The target is the UmuC domain of DNA polymerase IV from Staphylococcus haemolyticus.

Target sequence: IIHIDMDYFFAQVEMRDNPTLKGKPVIVGGKASTRGVVSTASYEARKYGVHSAMPMSQAHKLCPNGYYVRARFDAYREASAVIMSIFKSYTDIVEPMSLDEAYLDITHLVRPDLSASKIATFIRRDIFEQTGLTSSAGVSYNKFLAKLASGMNKPNGMKVIDYNNVNDILMNLDIGDFPGVG

Starting minibinder sequence: QDSPEVKRLKREFMRLVRKLMRAIRRYKKTSSKKEKKRARLKAIRYLQQMIAIATKLSKLAKSFFFDFSQ

Backbone model:
């Protein structure tokens, strides 16, 4: 199982489409107004304590000089369609979870000279080449561990969890990486 | 359609998720290093049980199982 998760998806699309935002603390609001909650924040903004679902008023207090951008869902859907097309070029067994996240079963592609981790590397490279967007991957023997792994080396990284390393990974897991913490 | 065994495993997984969330909340609430360590170890034990269930589910549901042998 490969779990692919785009890096700070909405904010990354905004930074791709407006290069002056690149490297800046970017905070994407909901479609309705700047009075709602944070949809996505760039990693630069997260250093100030901004996170998704935070009230925009609190985000403004933590990061007053941040770049506050209204969500452009048509752009996000367009990028998601390209990403999902890439997934289906590798396997018919795709379980989309959202615009920016999916599980892929690529078991039938694995052979002695083509590992699951190599396939994940190719998928992440194809996404970047076709969209300009970076992604993170988790590779494991079930969906739960694949999703856990994809969050461990974000952004723009990947992690493999197998039978040989799973116990060591769990014993050293940061509290922020536990499921449901965020 | 989920079999009775798959339904049971999903219920057990969700029960463990709730226990995991309680252990994480205790970890965040306490200032004691001993209690933080105890809460963290409980969270890891719940996680290990959740992984065992997820592995069984992947075999029974016939979806998304990887062979990591290389």
């Amino acid at each position: 199982i490969i779990h692919i998760d785009m890096d700070y998806f909405f904010a990354q699309v905004e930074m791709r489409d407006n290069p002056t935002l690149k490297g800046k603390p970017v905070i994407v609001g909901g479609k309705a107004s700047t009075r709602g909650v944070v949809s996505t924040a760039s990693y630069e903004a997260r250093k100030y304590g901004v996170h998704s679902a935070m009230p925009m008023s609190q985000a403004h207090k933590l990061c007053p000089n941040g770049y506050y951008v209204r969500a452009r869902f048509d752009a996000y859907r367009e990028a998601s369609a390209v990403i999902m097309s890439i997934f289906k070029s590798y396997t018919d067994i795709v379980e989309p979870m959202s615009l920016d996240e999916a599980y892929l079963d690529i078991t039938h592609l694995v052979r002695p000279d083509l590992s699951a981790s190599k396939i994940a590397t190719f998928i992440r490279r194809d996404i970047f080449e076709q969209t300009g967007l970076t992604s993170s991957a988790g590779v494991s023997y079930n969906k739960f561990l694949a999703k856990l792994a994809s969050g461990m080396n974000k952004p723009n990284g990947m992690k493999v969890i197998d039978y040989n390393n799973v116990n060591d990974i769990l014993m050293n897991l940061d509290i922020g990486d536990f499921p449901g913490v965020g | 359609q989920d079999s009775p065994e798959v339904k049971r495993l999903k219920r057990e997984f969700m029960r463990l998720v709730r226990k995991l969330m309680r252990a994480i909340r205790r970890y965040k609430k306490t200032s004691s290093k001993k209690e933080k360590k105890r809460a963290r170890l409980k969270a890891i034990r719940y996680l290990q049980q959740m992984i065992a269930i997820a592995t069984k589910l992947s075999k029974l549901a016939k979806s998304f199982f990887f062979d990591f042998s290389q």

However plausible, all structures and binding effects described here are predictions, not measurements.

## I24V/I44M

In the I24V/I44M variant, predicted recognition of the target is poorer than in the starting design. Originally, binder Ile24 rests against target Ile175, Phe178 and Val181, and binder Ile44 against target Leu170, Met171 and Phe178. The variant cannot be placed reliably; shortening one isoleucine and reshaping the other may spoil this hydrophobic fit.

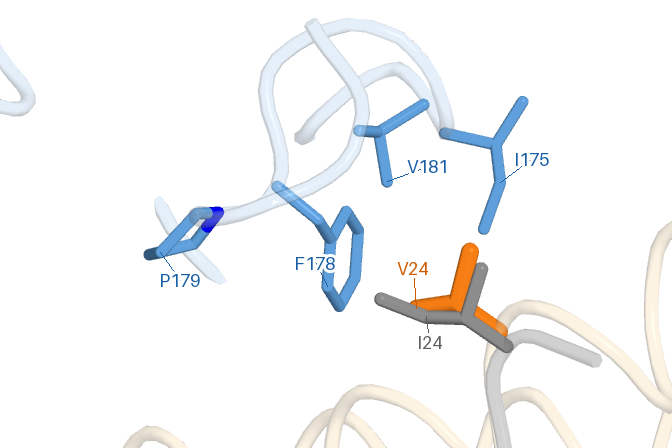
I24V laid onto the earlier pose, with the old side chain gray, the new one orange, and target Ile175, Phe178, Pro179 and Val181 blue. Here and below, any dashes link polar atoms that lie close in one sampled model; only those that persist from model to model count as bonds in the text.

## L20Q

After L20Q, the binder is predicted to hold the target far more tightly than the running best does. Binder Leu20, in helix 1, lies against target Phe178 and Pro179. Glutamine keeps the first contact and hydrogen-bonds to the proline's backbone, while binder Met21 gains target Val181. A longer, flexible, uncharged side chain seems to suit this loop, and the hydrogen bond may help. L20Q is carried forward.

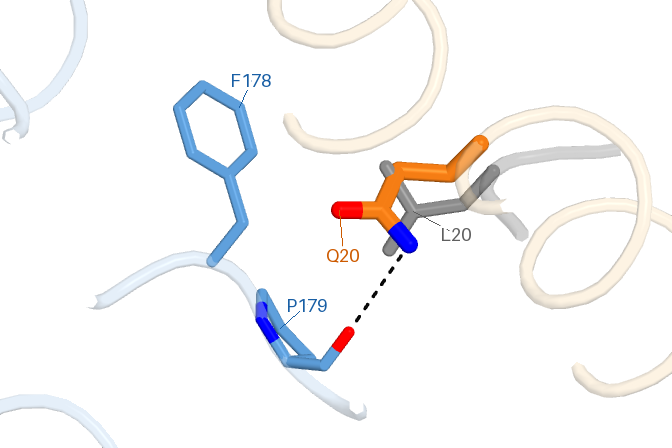
L20Q beside target Phe178 and Pro179.

## K28L/F68Q

With K28L/F68Q, the modelled binder is about as tight as the running best, which stands. Binder Leu28 loses lysine's faint contact with target Val181. In the binder's tail, Phe68 packs against target Phe144, Lys147 and Pro179, whereas glutamine only skims the surface. Although binder Gln20 and Met21 also lose some packing, none of these contacts appears essential.

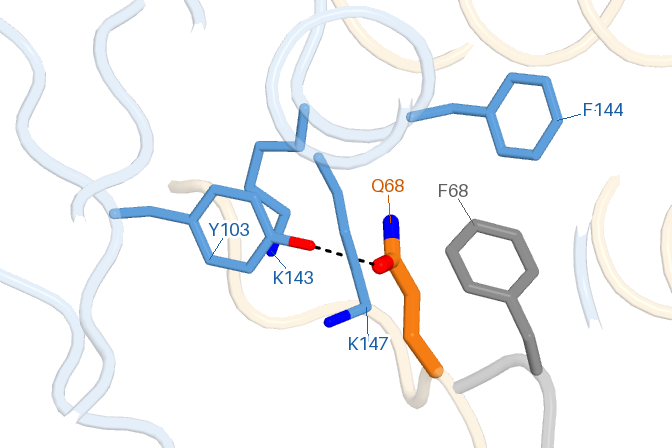
F68Q near target Tyr103, Lys143, Phe144 and Lys147, with the old binder laid onto the new pose.

## F13Y/I44F/T55Q

In the F13Y/I44F/T55Q variant, computed recognition is far poorer, and no dependable pose emerges. Beforehand, binder Phe13 meets target Phe144, binder Ile44 sits on the hydrophobic patch, and binder Thr55 hydrogen-bonds to target Asn142. Every replacement is larger, so crowding is plausible, but no single substitution can be blamed.

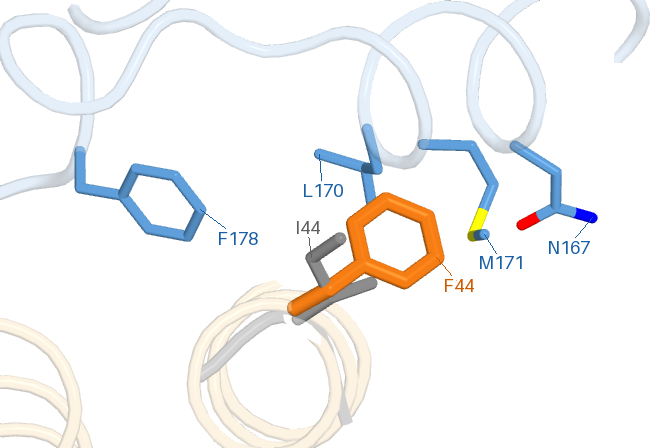
I44F laid onto the earlier pose, near target Leu170, Met171 and Phe178.

## Q20L/L47K/S63M

After Q20L/L47K/S63M, the binder is expected to hold on far more loosely, and its placement is uncertain. Binder Leu47 normally nestles among target Phe144, Leu170, Phe178 and Pro179, where burying a lysine's charge would probably be costly. Q20L also reverses a favorable substitution, while binder Ser63 has only marginal contacts to lose.

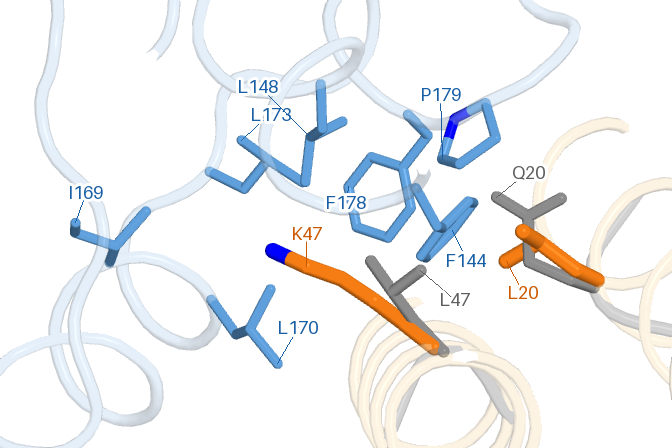
L47K and Q20L laid onto the earlier pose, near target Phe144, Leu170, Phe178 and Pro179.

## R40P/A54E/K62G

R40P/A54E/K62G gives a far looser predicted binder, with no trustworthy pose. Binder Arg40 ordinarily hydrogen-bonds to the backbone of target Met171 and Leu173; proline cannot do so and may distort helix 2. Glutamate would add bulk and charge where binder Ala54 meets target Phe144. Either seems more disruptive than losing binder Lys62's light touch on target Glu95.

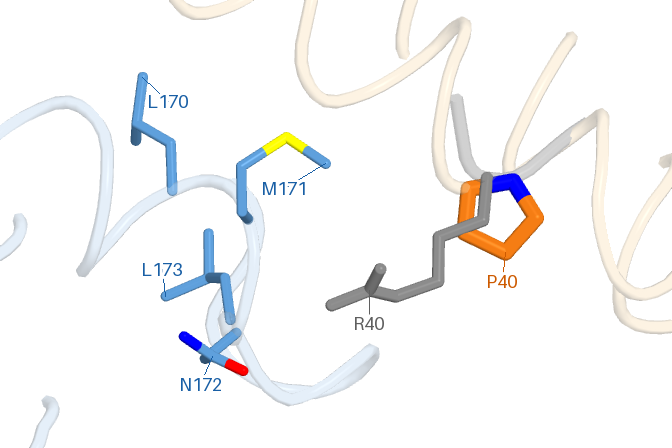
R40P laid onto the earlier pose, beside target Leu170 through Leu173.

## S63G/F65H

In the S63G/F65H variant, predicted recognition is intact but no better, so neither substitution is kept. Binder His65 packs against target Met97 as phenylalanine does, suggesting that either ring serves. Binder Ser63 grazes target Glu95 and Lys143, and glycine grazes only the latter.

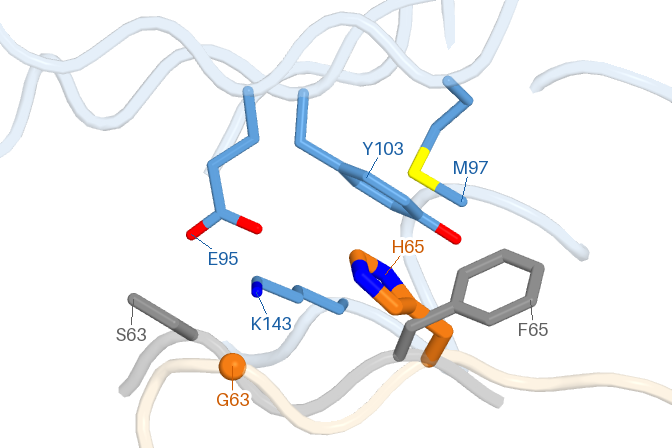
F65H and S63G near target Glu95, Met97, Tyr103 and Lys143.

## Q20R/F66Y

After Q20R/F66Y, the computed hold on the target is far looser, and the new contacts cannot be assigned with confidence. Binder Phe66 has no consistent partner, so suspicion falls on the loss of binder Gln20. Arginine's length and charge may fit badly beside target Phe178 and Pro179, though it is not tested alone.

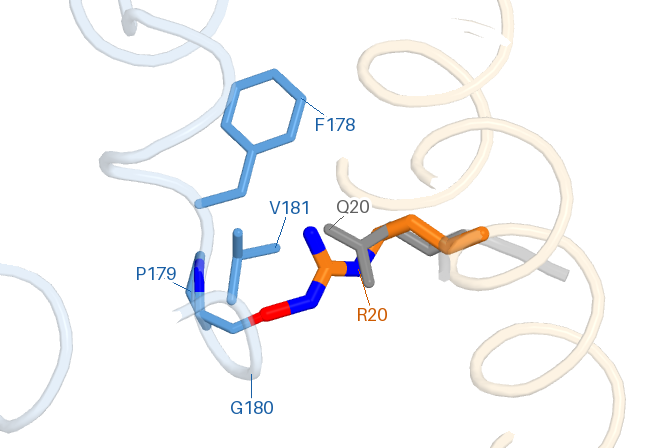
Q20R beside target Phe178 through Val181.

## A54L/F65L

A54L/F65L yields a far looser binder in the prediction. Binder position 54 shifts from target Phe144 to Asn142, and position 65 from target Met97 to Lys143. Binder Phe13 and Met50 also lose target Phe144, and binder Thr55 loses its hydrogen bond. A new bond from binder Gln48 to target Asn167 apparently cannot offset this rearrangement.

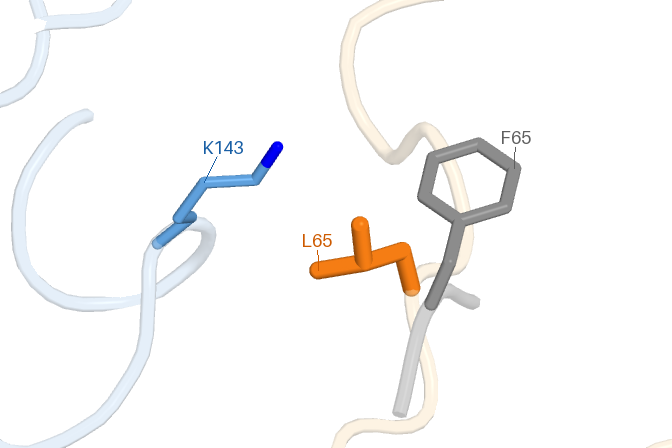
F65L near target Lys143, with the old binder laid onto the new pose.

## S58D/K62P

In the S58D/K62P variant, modelled recognition is essentially unchanged, and the running best stands. Both original residues make only glancing contacts. Binder Asp58 now packs against target Asn142 and Lys143 and hydrogen-bonds to the latter's backbone, while binder Pro62 bonds to that lysine through its own backbone. Extra hydrogen bonds need not help, perhaps because they replace bonds to water.

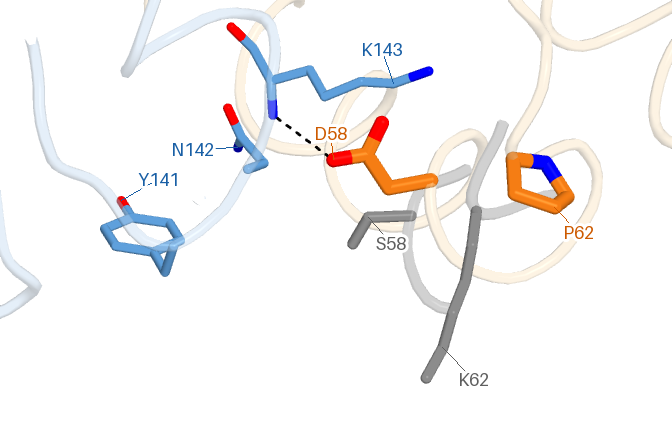
S58D and K62P near target Tyr141, Asn142 and Lys143.

## K62P

After K62P alone, the binder is predicted to hold on about as tightly as the running best, which stays. Binder Lys62 brushes target Glu95, and proline brushes target Glu95 and Lys143. The side chain at this position seems to contribute little.

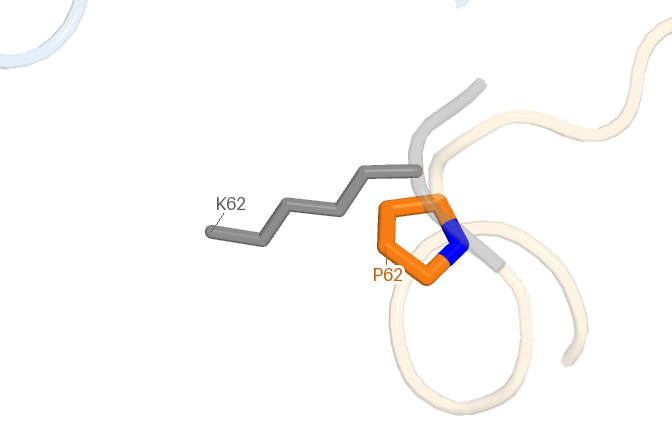
K62P, with no target residue close enough to be drawn.

## R40N/Q48L/F68I

With R40N/Q48L/F68I, the computed binder is far looser and has no well-defined placement. Asparagine is probably too short to reach the target backbone as binder Arg40 does. Binder Gln48 only grazes target Asn167 and Leu170, and binder Phe68 has tolerated replacement before, but their substitutions may still contribute.

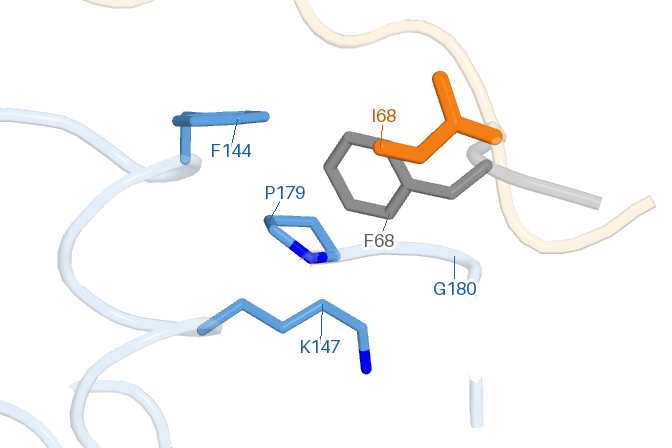
F68I near target Phe144, Lys147, Pro179 and Gly180.

## F68P

In the F68P variant, predicted recognition is preserved without gain, and the running best remains. Binder Pro68 retains target Pro179 but gives up the phenyl ring's contacts with target Phe144 and Lys147. That ring again appears dispensable.

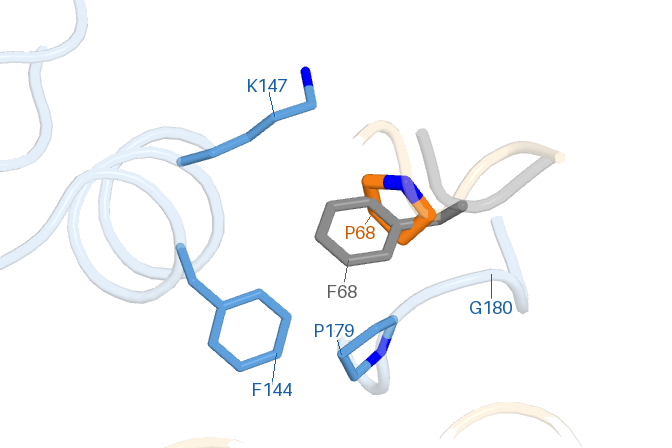
F68P near target Phe144, Lys147, Pro179 and Gly180.

## F65H/F68P

After F65H/F68P, the binder is expected to hold on more tightly than the running best. Binder His65 keeps target Met97, adds target Tyr103 and hydrogen-bonds to target Glu95, which a phenyl ring cannot do. Binder Pro68 retains only target Lys147, while binder Phe66 picks up target Pro179. Neither substitution helps in its earlier setting, so they may cooperate in reseating the tail. Both are carried forward.

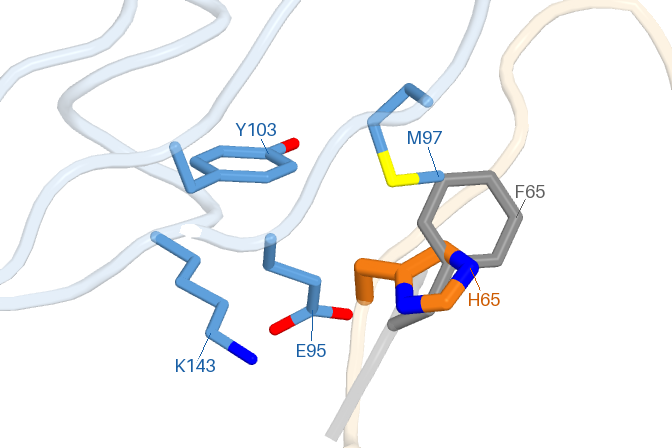
F65H among target Glu95, Met97, Tyr103 and Lys143.

## R40K

R40K gives a binder predicted to be about as tight as the running best, and it is not kept. Binder Lys40 preserves arginine's bond to the backbone of target Leu173, loses that to target Met171, and packs against target Phe178. A long, positively charged hydrogen-bond donor seems sufficient.

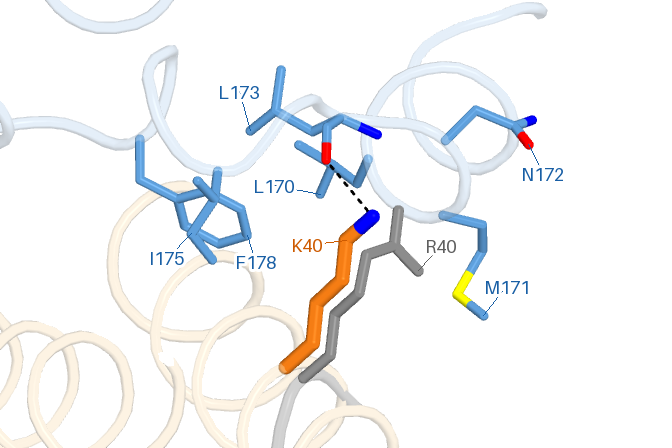
R40K near target Met171, Leu173 and Phe178.

## Q20M/K62P/F64W

In the Q20M/K62P/F64W variant, computed recognition is better, and all three substitutions are carried forward. Binder Met20 keeps target Phe178 and trades glutamine's hydrogen bond for packing against target Pro179, which binder Met50 releases. Binder Pro62 maintains the backbone bond to target Lys143 that lysine makes in the running best, and binder Ser63 adds another. Binder Trp64, like phenylalanine, scarcely reaches target Lys143. Methionine's flexible fit or a stiffer tail could be responsible, but the effects are not separated.

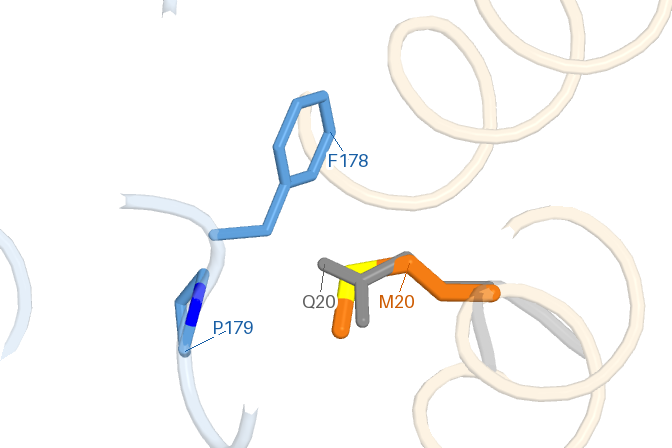
Q20M beside target Phe178 and Pro179.

## L41V/A54L

After L41V/A54L, the modelled hold on the target is far looser. Binder Val41 loses only a slight contact with target Met171. Binder Leu54 still meets target Phe144, but the hydrogen bonds from binder Thr55, Pro62 and Ser63 to target Asn142 and Lys143 disappear. Extra bulk at position 54 may wedge this region apart: every variant enlarging it fares badly, though always with other substitutions present.

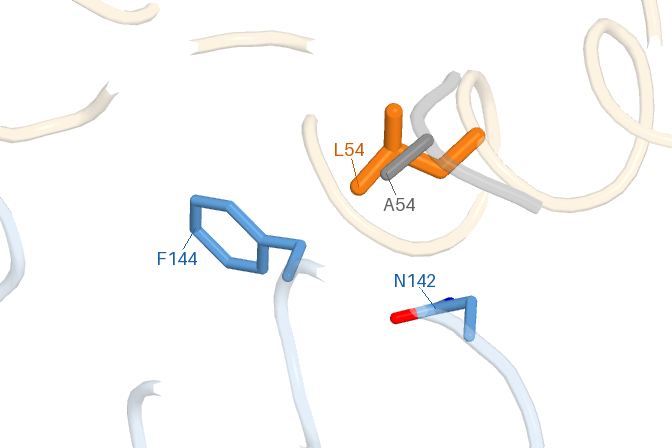
A54L beside target Asn142 and Phe144.

## What the target wants

The best design overall differs from the start by L20M/K62P/F64W/F65H/F68P and is predicted to bind far better, in a confidently modelled pose.

Final sequence: QDSPEVKRLKREFMRLVRKMMRAIRRYKKTSSKKEKKRARLKAIRYLQQMIAIATKLSKLAPSWHFDPSQ

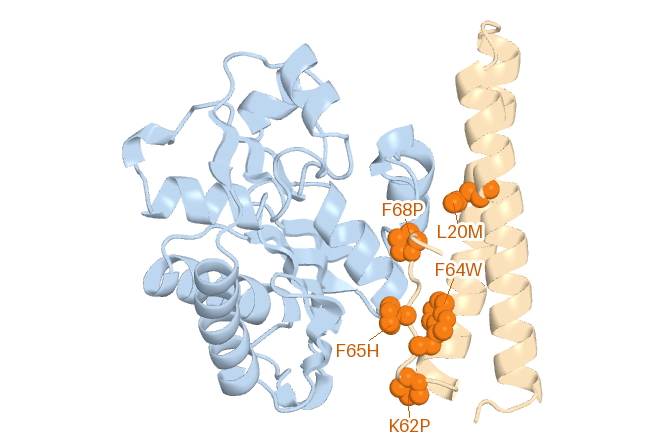
The final complex, with the target pale blue, the binder pale orange, and side chains that differ from the start as orange spheres.

The predictions favor a closely fitted hydrophobic face on two helices. Binder Phe13, Leu47, Met50, Ile51 and Ala54 surround target Phe144, while binder Ile24, Ala43, Ile44 and Leu47 cover target Phe178 and its neighbors. Binder position 20 does best with flexible, uncharged glutamine or methionine beside target Pro179.

At the edges, the predictions favor arginine or lysine at binder position 40 to reach the target backbone, binder Thr55 to meet target Asn142, and a tail whose backbone bonds to target Lys143. The tail tolerates more change, and benefits from binder His65, against target Met97, together with binder Pro68.

The changes to avoid, all inferred from combined substitutions, are bulk at binder position 54, positive charge at 20 or 47, proline or a short side chain at 40, and reshaping the isoleucines at 24 and 44.